# A nanobody against a DUF5625 family protein

The target, a DUF5625 family protein from the Pseudomonas syringae group: MINLTIEDDDSYAVQLDYPYVEGDSSGRKKIWVAAGGDVQKASGHWEATGAPFDIETIVLDAQSGVEIHHSSVAHPKLTSWGSGALRAEVSRLRLKEGNYKVLVRRIGSAGDLVGVKVNVSVVKAYHGK

The starting binder, a nanobody numbered sequentially along its chain: QVQLVESGGGLVQAGGSLRLSCAASRSIFNIEIMGWYRQAPGKQRELVADILRDGKTFYADSVKGRFTIARDNAKNTAYLQMNSLKPEDTAVYYCNAIIYRRRFKALWGQGTQVTVSS

In silico complex, binder last:
Amino acid sequence: MINLTIEDDDSYAVQLDYPYVEGDSSGRKKIWVAAGGDVQKASGHWEATGAPFDIETIVLDAQSGVEIHHSSVAHPKLTSWGSGALRAEVSRLRLKEGNYKVLVRRIGSAGDLVGVKVNVSVVKAYHGK
Amino acid sequence: QVQLVESGGGLVQAGGSLRLSCAASRSIFNIEIMGWYRQAPGKQRELVADILRDGKTFYADSVKGRFTIARDNAKNTAYLQMNSLKPEDTAVYYCNAIIYRRRFKALWGQGTQVTVSS
Repeated sequence: MINLTIEDDDSYAVQLDYPYVEGDSSGRKKIWVAAGGDVQKASGHWEATGAPFDIETIVLDAQSGVEIHHSSVAHPKLTSWGSGALRAEVSRLRLKEGNYKVLVRRIGSAGDLVGVKVNVSVVKAYHGK
Repeated sequence: QVQLVESGGGLVQAGGSLRLSCAASRSIFNIEIMGWYRQAPGKQRELVADILRDGKTFYADSVKGRFTIARDNAKNTAYLQMNSLKPEDTAVYYCNAIIYRRRFKALWGQGTQVTVSS
């Protein structure tokens, strides 16, 4: 669960972070494969299968306890990477200035991500992409 | 089907104490958050305190240092110890739980009246 303070009305993304040690290309590659990141198939196509699980997200207004957002995503795909983490967006929503509680639940097996640290973060959504 | 049952409300003099309890009517294993909200007449419902499965707690600024939330995971019960009560603490107190069973669900108790006389 994340206590989230929003200072600007905007679109925000809820994401999973899979940290890796900078310079550890073998460790990074293991997480990439376990999270179903892009791999080139024999046909020449790049394909991402996503994580072996589904993610459910709920966002509550922290003051009133009212649910303001509820979503799920199957097999979340990696959406960004760099600076010591691979990242998968699992939900996107508009939030007004205020305080919120964000809960994220894994549904299903961790698969090859067993033992991999997974964090949840919320960032401003990138509108141009 | 699952209900939250509050107890421990009532009338108390300013400076007094009350202990609220909230129990689930059935055995539930995946209670992520238990907490207390309150609503005074003519005001919006407000958070009083939350406690997470791992024992982390959060308090409204107006109650910090006076109220303590605790959780007994074995009994699926939350407790709110309210000390140094003030007339402005007068409200209906609602138990809330966020559970996971197939999906996230919010459960609310029916509320218990706390009245603090000056």

## The site

The site lies mostly on the target's strands, where nonpolar Ile58, Leu60 and Leu103 sit among charged Glu56, Lys101 and Arg105. The nanobody's CDR3 loop covers the area around Glu56, CDR1 reaches Leu103 and Arg105, and CDR2 meets Lys101 and the N-terminal Met1. Its framework rests against the target's loop from Gln63 to Gly65.

All structures and binding outcomes here are computed, not measured. Each round alters the incumbent, the best design so far, and is judged against it.

## CDR contacts with the target's strands

Round 1 makes the CDR3 substitution I98V, and predicted binding is essentially unchanged. Ile98 packs against the target's Leu60, whereas the shorter valine only grazes the target's Leu60 and Leu103. That packing seems to contribute little, and the starting design stays.

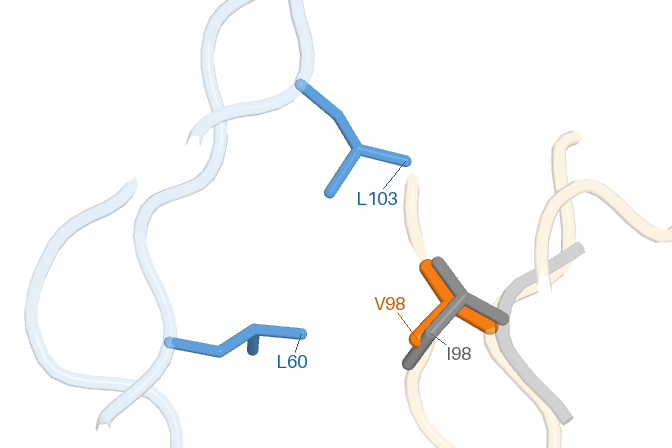
I98V beside the target's Leu60 and Leu103, with the old side chain gray, the new one orange and target residues blue. Throughout, dashed lines are the polar contacts of just the one model drawn; some don't hold up in repeat predictions, and the text doesn't count them.

Round 2 combines I33A in CDR1, F58L in CDR2, and Y100F and R103L in CDR3, for a large predicted loss. The variant cannot be placed reliably on the target. Alanine shortens a side chain that lay against the target's Met1 and Leu103, and phenylalanine lacks the hydroxyl of Tyr100, a hydrogen-bond partner of the target's Glu56. Either could matter, but their effects cannot be separated.

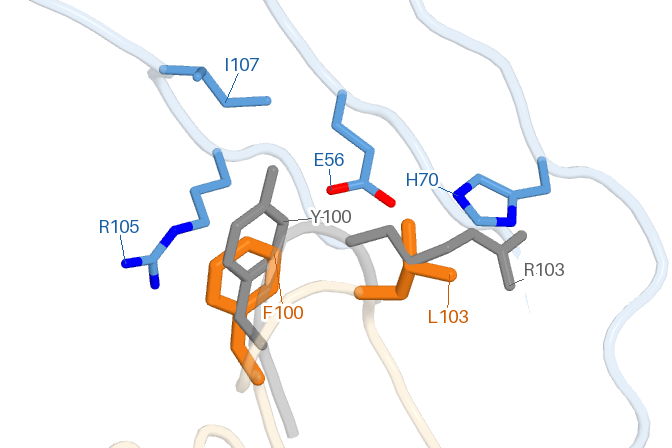
Y100F and R103L with the target's Glu56, His70, Arg105 and Ile107.

In round 3, D50Y and L52G in CDR2 join Y100N and F104Y in CDR3, and predicted affinity is far lower. No dependable complex emerges. The set removes Asp50's salt bridge to the target's Lys101 and alters both aromatic residues beside the target's Glu56, leaving several plausible causes.

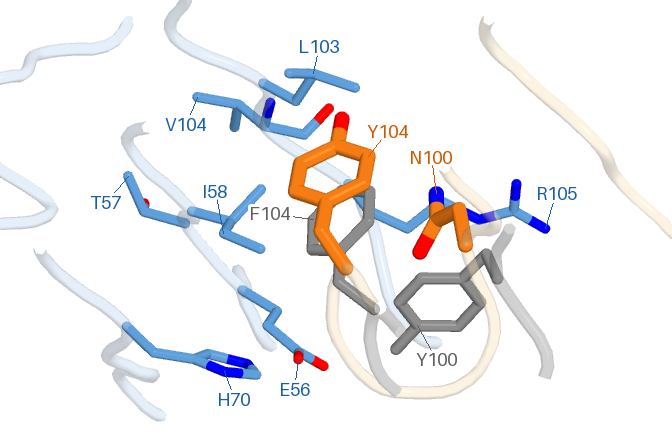
F104Y and Y100N laid onto the earlier design's pose, near the target's Glu56, Ile58 and Arg105.

Round 4 tries L52I, with no appreciable change in predicted binding. Both isomers lie against the target's Met1, which appears indifferent to where the side chain branches. Leucine remains.

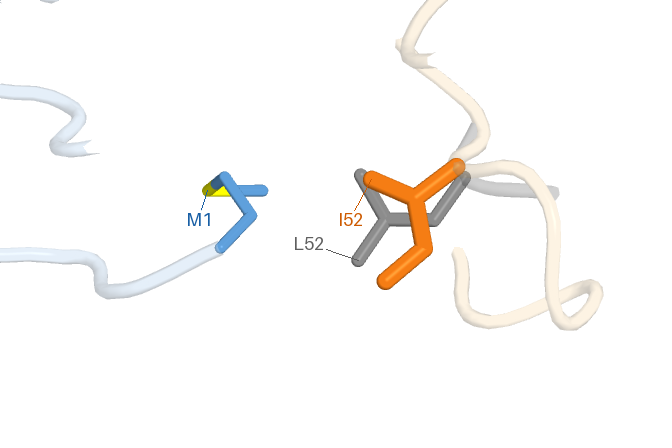
L52I next to the target's Met1.

## CDR3 and its neighbouring loops

With R103T in round 5, predicted binding is improved. The binder's Arg103 only brushes the target's Glu56 and His70, while threonine hydrogen-bonds to both. A short side chain probably presents its polar group at the right distance, with less flexibility to give up than arginine. This variant becomes the incumbent.

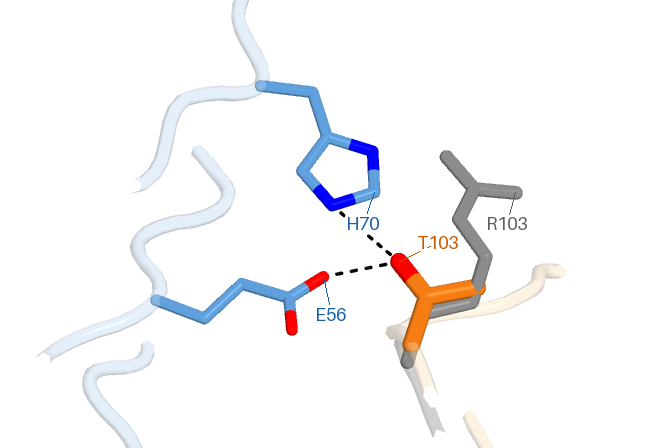
R103T with the target's Glu56 and His70.

Round 6 brings together I33L, F58D, I98V and A106L, yielding a better predicted binder. In CDR3, Leu106 reaches the target's Val66 and Glu67, where alanine had no stable contact. The binder's Asp58 gives up phenylalanine's packing on the target's Met1 and Asn3 for a salt bridge to Lys101. Leu33 keeps the contact with the target's Leu103, and Val98 touches the target only lightly.

Elsewhere, the binder's Glu32 stops packing against the target's Leu103, and framework Tyr37 loses its hydrogen bond to the target's Lys101. The new contacts may outweigh these losses, though no single substitution can be credited. All four are carried forward.

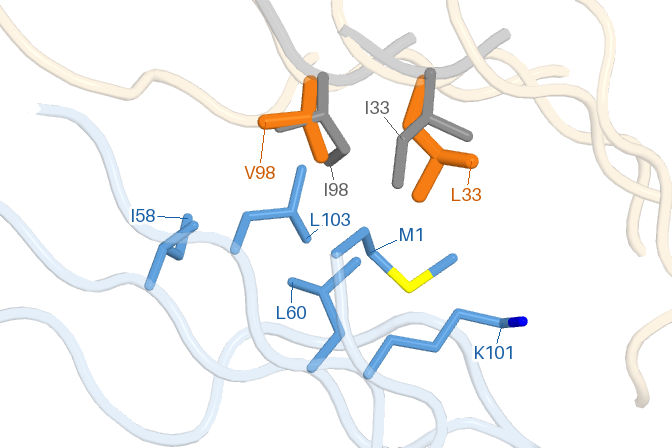
I33L and I98V among the target's Met1, Ile58, Leu60, Lys101 and Leu103.

R102M, in round 7, leaves predicted affinity about where it was. Arginine and methionine alike barely reach the target's Glu56 from this CDR3 position, so the charge seems to do little. The incumbent keeps arginine.

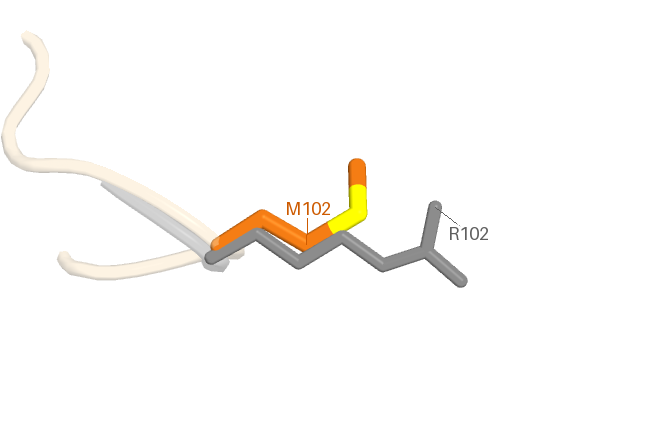
R102M, with no target residue close enough to be drawn.

Round 8 introduces L33I, Y100R, T103S and L106G, and predicted binding is sharply reduced. The variant finds no convincing placement. Arginine at the binder's position 100 could crowd the target's Arg105 with like charge, and glycine leaves no side chain for the target's Val66 and Glu67, but both explanations are conjecture.

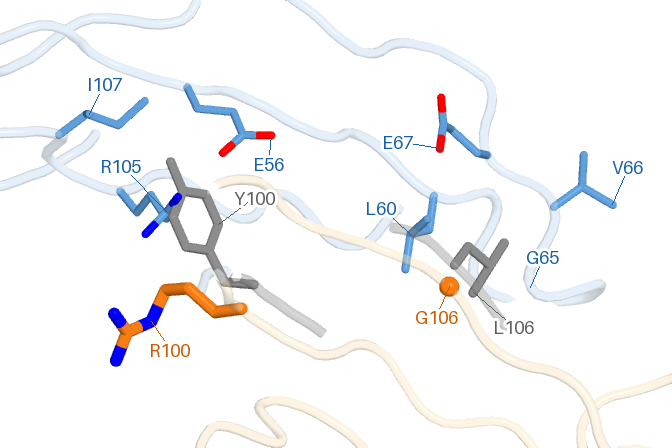
Y100R and L106G with the target's Glu56, Val66, Glu67 and Arg105.

Round 9 changes CDR3 through V98N, T103S, F104S and L106F, producing a much poorer predicted binder. With the binding geometry uncertain, only the old contacts offer clues. The binder's Phe104 spreads over the target's Glu56, Thr57, Ile58, Leu103 and Arg105, a surface serine could hardly cover, although the other substitutions may contribute.

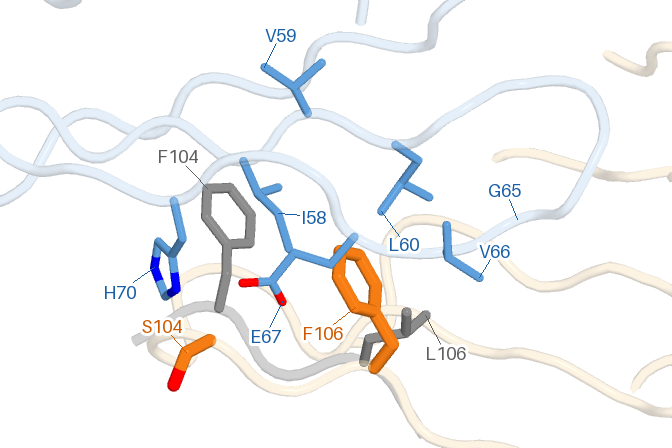
F104S and L106F laid onto the earlier design's pose, near the target's Ile58, Leu60, Val66 and His70.

The round 10 set, E32D, D50W, T103Y and L106F, gives a large predicted loss. Again no reliable complex forms in the model. Tryptophan removes Asp50's pairing with the target's Lys101, aspartate shortens Glu32's reach toward the target's Arg105, and two bulky rings enter CDR3. Lost charge pairs and crowding are both possible causes.

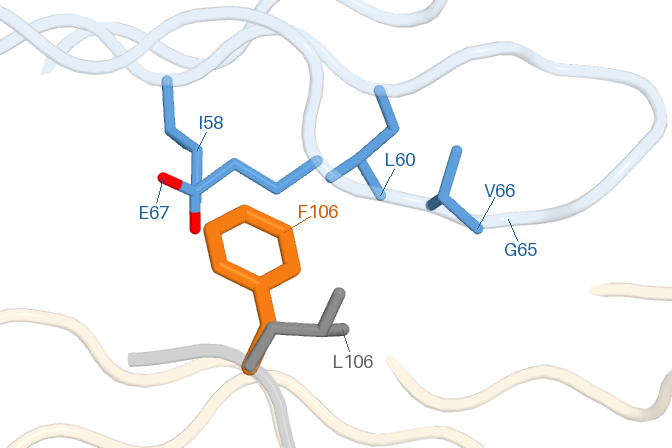
L106F laid onto the earlier design's pose, beside the target's Ile58, Leu60 and Gly65 to Glu67.

## Around the target's Lys101, Glu67 and Met1

Round 11 tests D58G, and predicted binding holds roughly level. The binder's Asp58 salt bridge to the target's Lys101 disappears, and glycine makes no lasting contact. Meanwhile Tyr37 regains its hydrogen bond to that lysine, and Leu33 picks up the target's Met1. The salt bridge thus looks dispensable, perhaps because these contacts compensate. Aspartate is retained.

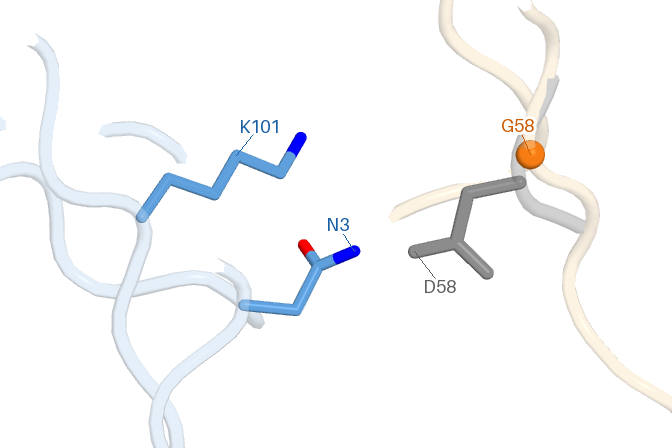
D58G with the target's Asn3 and Lys101.

Predicted affinity is lower with L106H in round 12. Histidine keeps the contact with the target's Glu67, touches Leu60 and hydrogen-bonds to the Gly65 backbone, but it leaves Val66. The binder's Thr103 also loses its bond to the target's His70. Leucine's nonpolar shape seems to suit this spot better, and a new hydrogen bond need not repay the contacts it displaces.

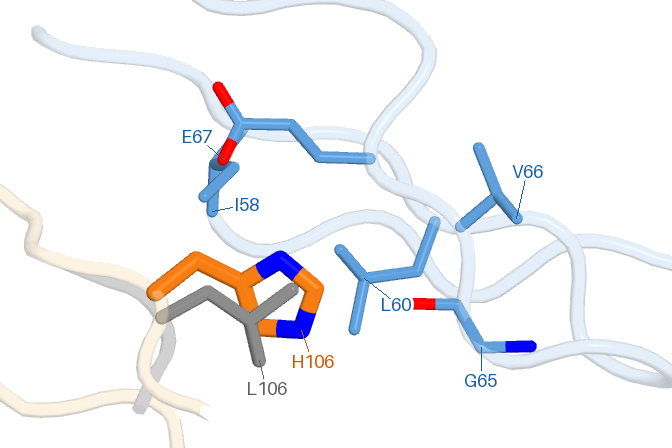
L106H against the target's Ile58, Leu60 and Gly65 to Glu67.

Round 13 makes the substitution L52D, for a predicted gain. Aspartate lies against the target's Met1 just as leucine did, so the contacts do not explain the result. Attraction to nearby positive charge is conceivable, but no new salt bridge appears. Asp52 joins the incumbent.

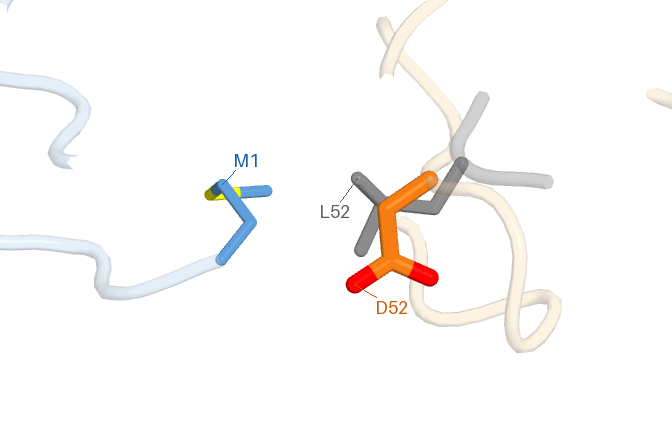
L52D beside the target's Met1.

## The surface around the target's Glu56 and Ile58

F104K in round 14 makes a far poorer predicted binder, with no trustworthy placement on the target. The phenylalanine covers the target's Glu56 to Ile58 and Leu103 to Arg105, while its backbone hydrogen-bonds to Glu56. Lysine probably cannot replace that broad, flat packing, and it would bring positive charge near the target's Arg105.

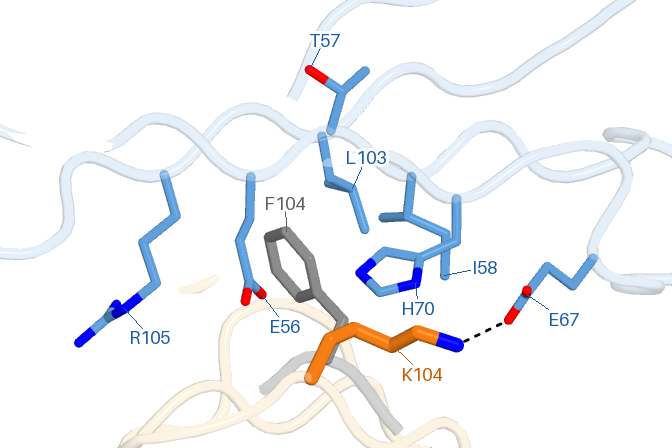
F104K with the target's Glu56, Thr57, Ile58, Leu103 and Arg105.

Round 15 combines L33V, D58N, T103S and L106P, and predicted binding is reduced. Val33 touches the target's Met1 instead of Leu103, and Pro106 meets the target's Ile58 instead of Val66 and Glu67. Asn58 lacks the salt bridge, and Ser103 only skims the target's Glu56 and His70 despite keeping a hydroxyl.

Tyr37's restored bond to the target's Lys101 and Val98's packing on the target's Leu103 apparently fail to compensate. Threonine's methyl group may help orient its hydroxyl, but serine is never tested alone.

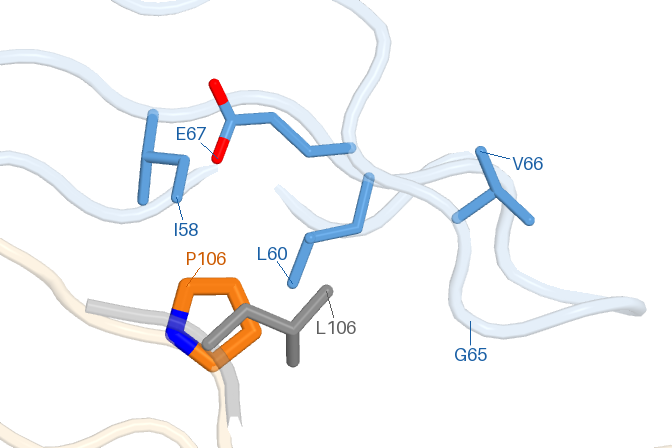
L106P near the target's Ile58, Leu60, Val66 and Glu67.

With F104Q in round 16, predicted affinity is much lower. Glutamine preserves the backbone hydrogen bond to the target's Glu56 and still packs on Glu56, Ile58 and Arg105, but lets go of the target's Thr57, Leu103 and Val104. Although Val98 now packs against the target's Leu103, the binder's Tyr100 loses its hold on Glu56, and Thr103 its bond to His70. Since neutral glutamine also suffers, charge alone is unlikely to explain the lysine result. The ring seems both to cover the target and to steady its CDR3 neighbours.

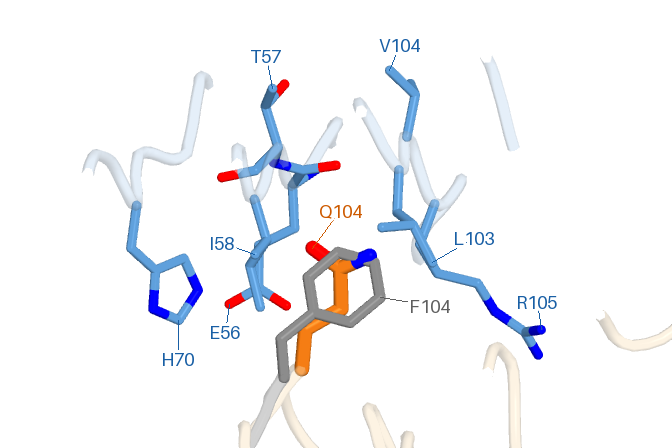
F104Q with the target's Glu56, Thr57, Ile58, Leu103, Val104 and Arg105.

Round 17 applies Y100F, T103Y, F104Y and L106F, and the result is a large predicted loss. The position of this variant on the target is unresolved. Its CDR3 is rich in rings but lacks Tyr100's hydroxyl and the compact Thr103, suggesting that aromatic bulk cannot stand in for fit. The incumbent stands.

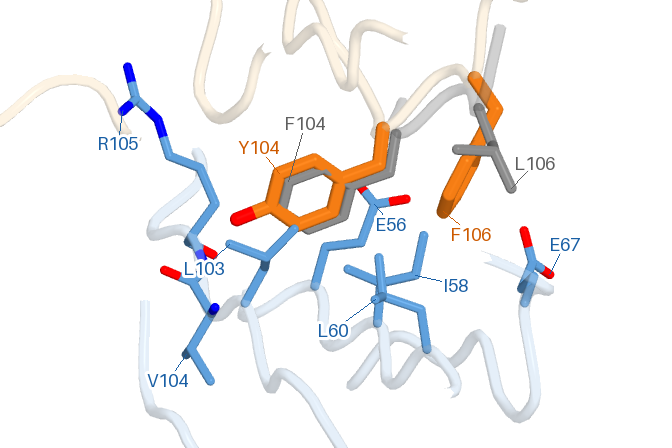
F104Y and L106F with the target's Glu56, Ile58, Leu60, Glu67, Leu103 and Arg105.

## The interface as a whole

The best design comes from round 13 and carries I33L, L52D, F58D, I98V, R103T and A106L. Its interface is modelled with confidence, and its predicted binding is far better than that of the starting nanobody.

Its sequence: QVQLVESGGGLVQAGGSLRLSCAASRSIFNIELMGWYRQAPGKQRELVADIDRDGKTDYADSVKGRFTIARDNAKNTAYLQMNSLKPEDTAVYYCNAVIYRRTFKLLWGQGTQVTVSS

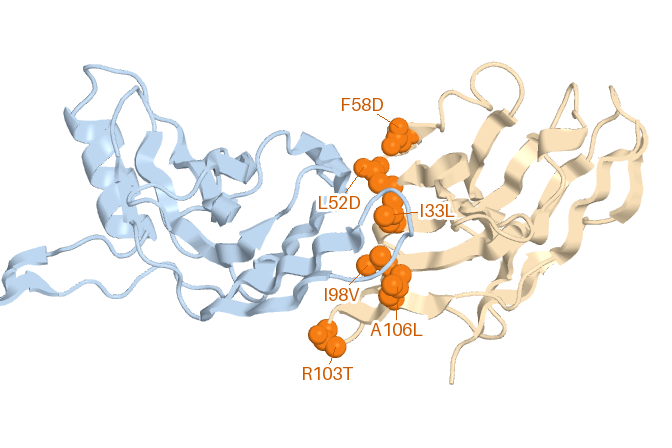
The final complex, with the target pale blue, the binder pale orange and side chains that differ from the start as orange spheres.

The predictions favor a binder anchored by CDR3. They want phenylalanine at its position 104 over the target's strands, threonine at 103 bonding to the target's Glu56 and His70, and leucine at 106 against the target's Val66 and Glu67. In CDR2 they prefer aspartate to leucine or isoleucine at 52, for reasons that remain unclear.

The binder's Tyr100 beside the target's Glu56, and its acidic Glu32 and Asp50 facing the target's Arg105 and Lys101, seem worth keeping, although they are only ever changed in combinations. Framework Tyr37, Arg45, Leu47 and Trp108 hold the target's loop and go untested. Binder positions 58, 98 and 102 tolerate the single substitutions tried.

The clearest things to avoid, by these predictions, are a flexible polar or charged chain in place of the binder's Phe104, histidine at its position 106, and sets of substitutions that disturb several of these contacts at once.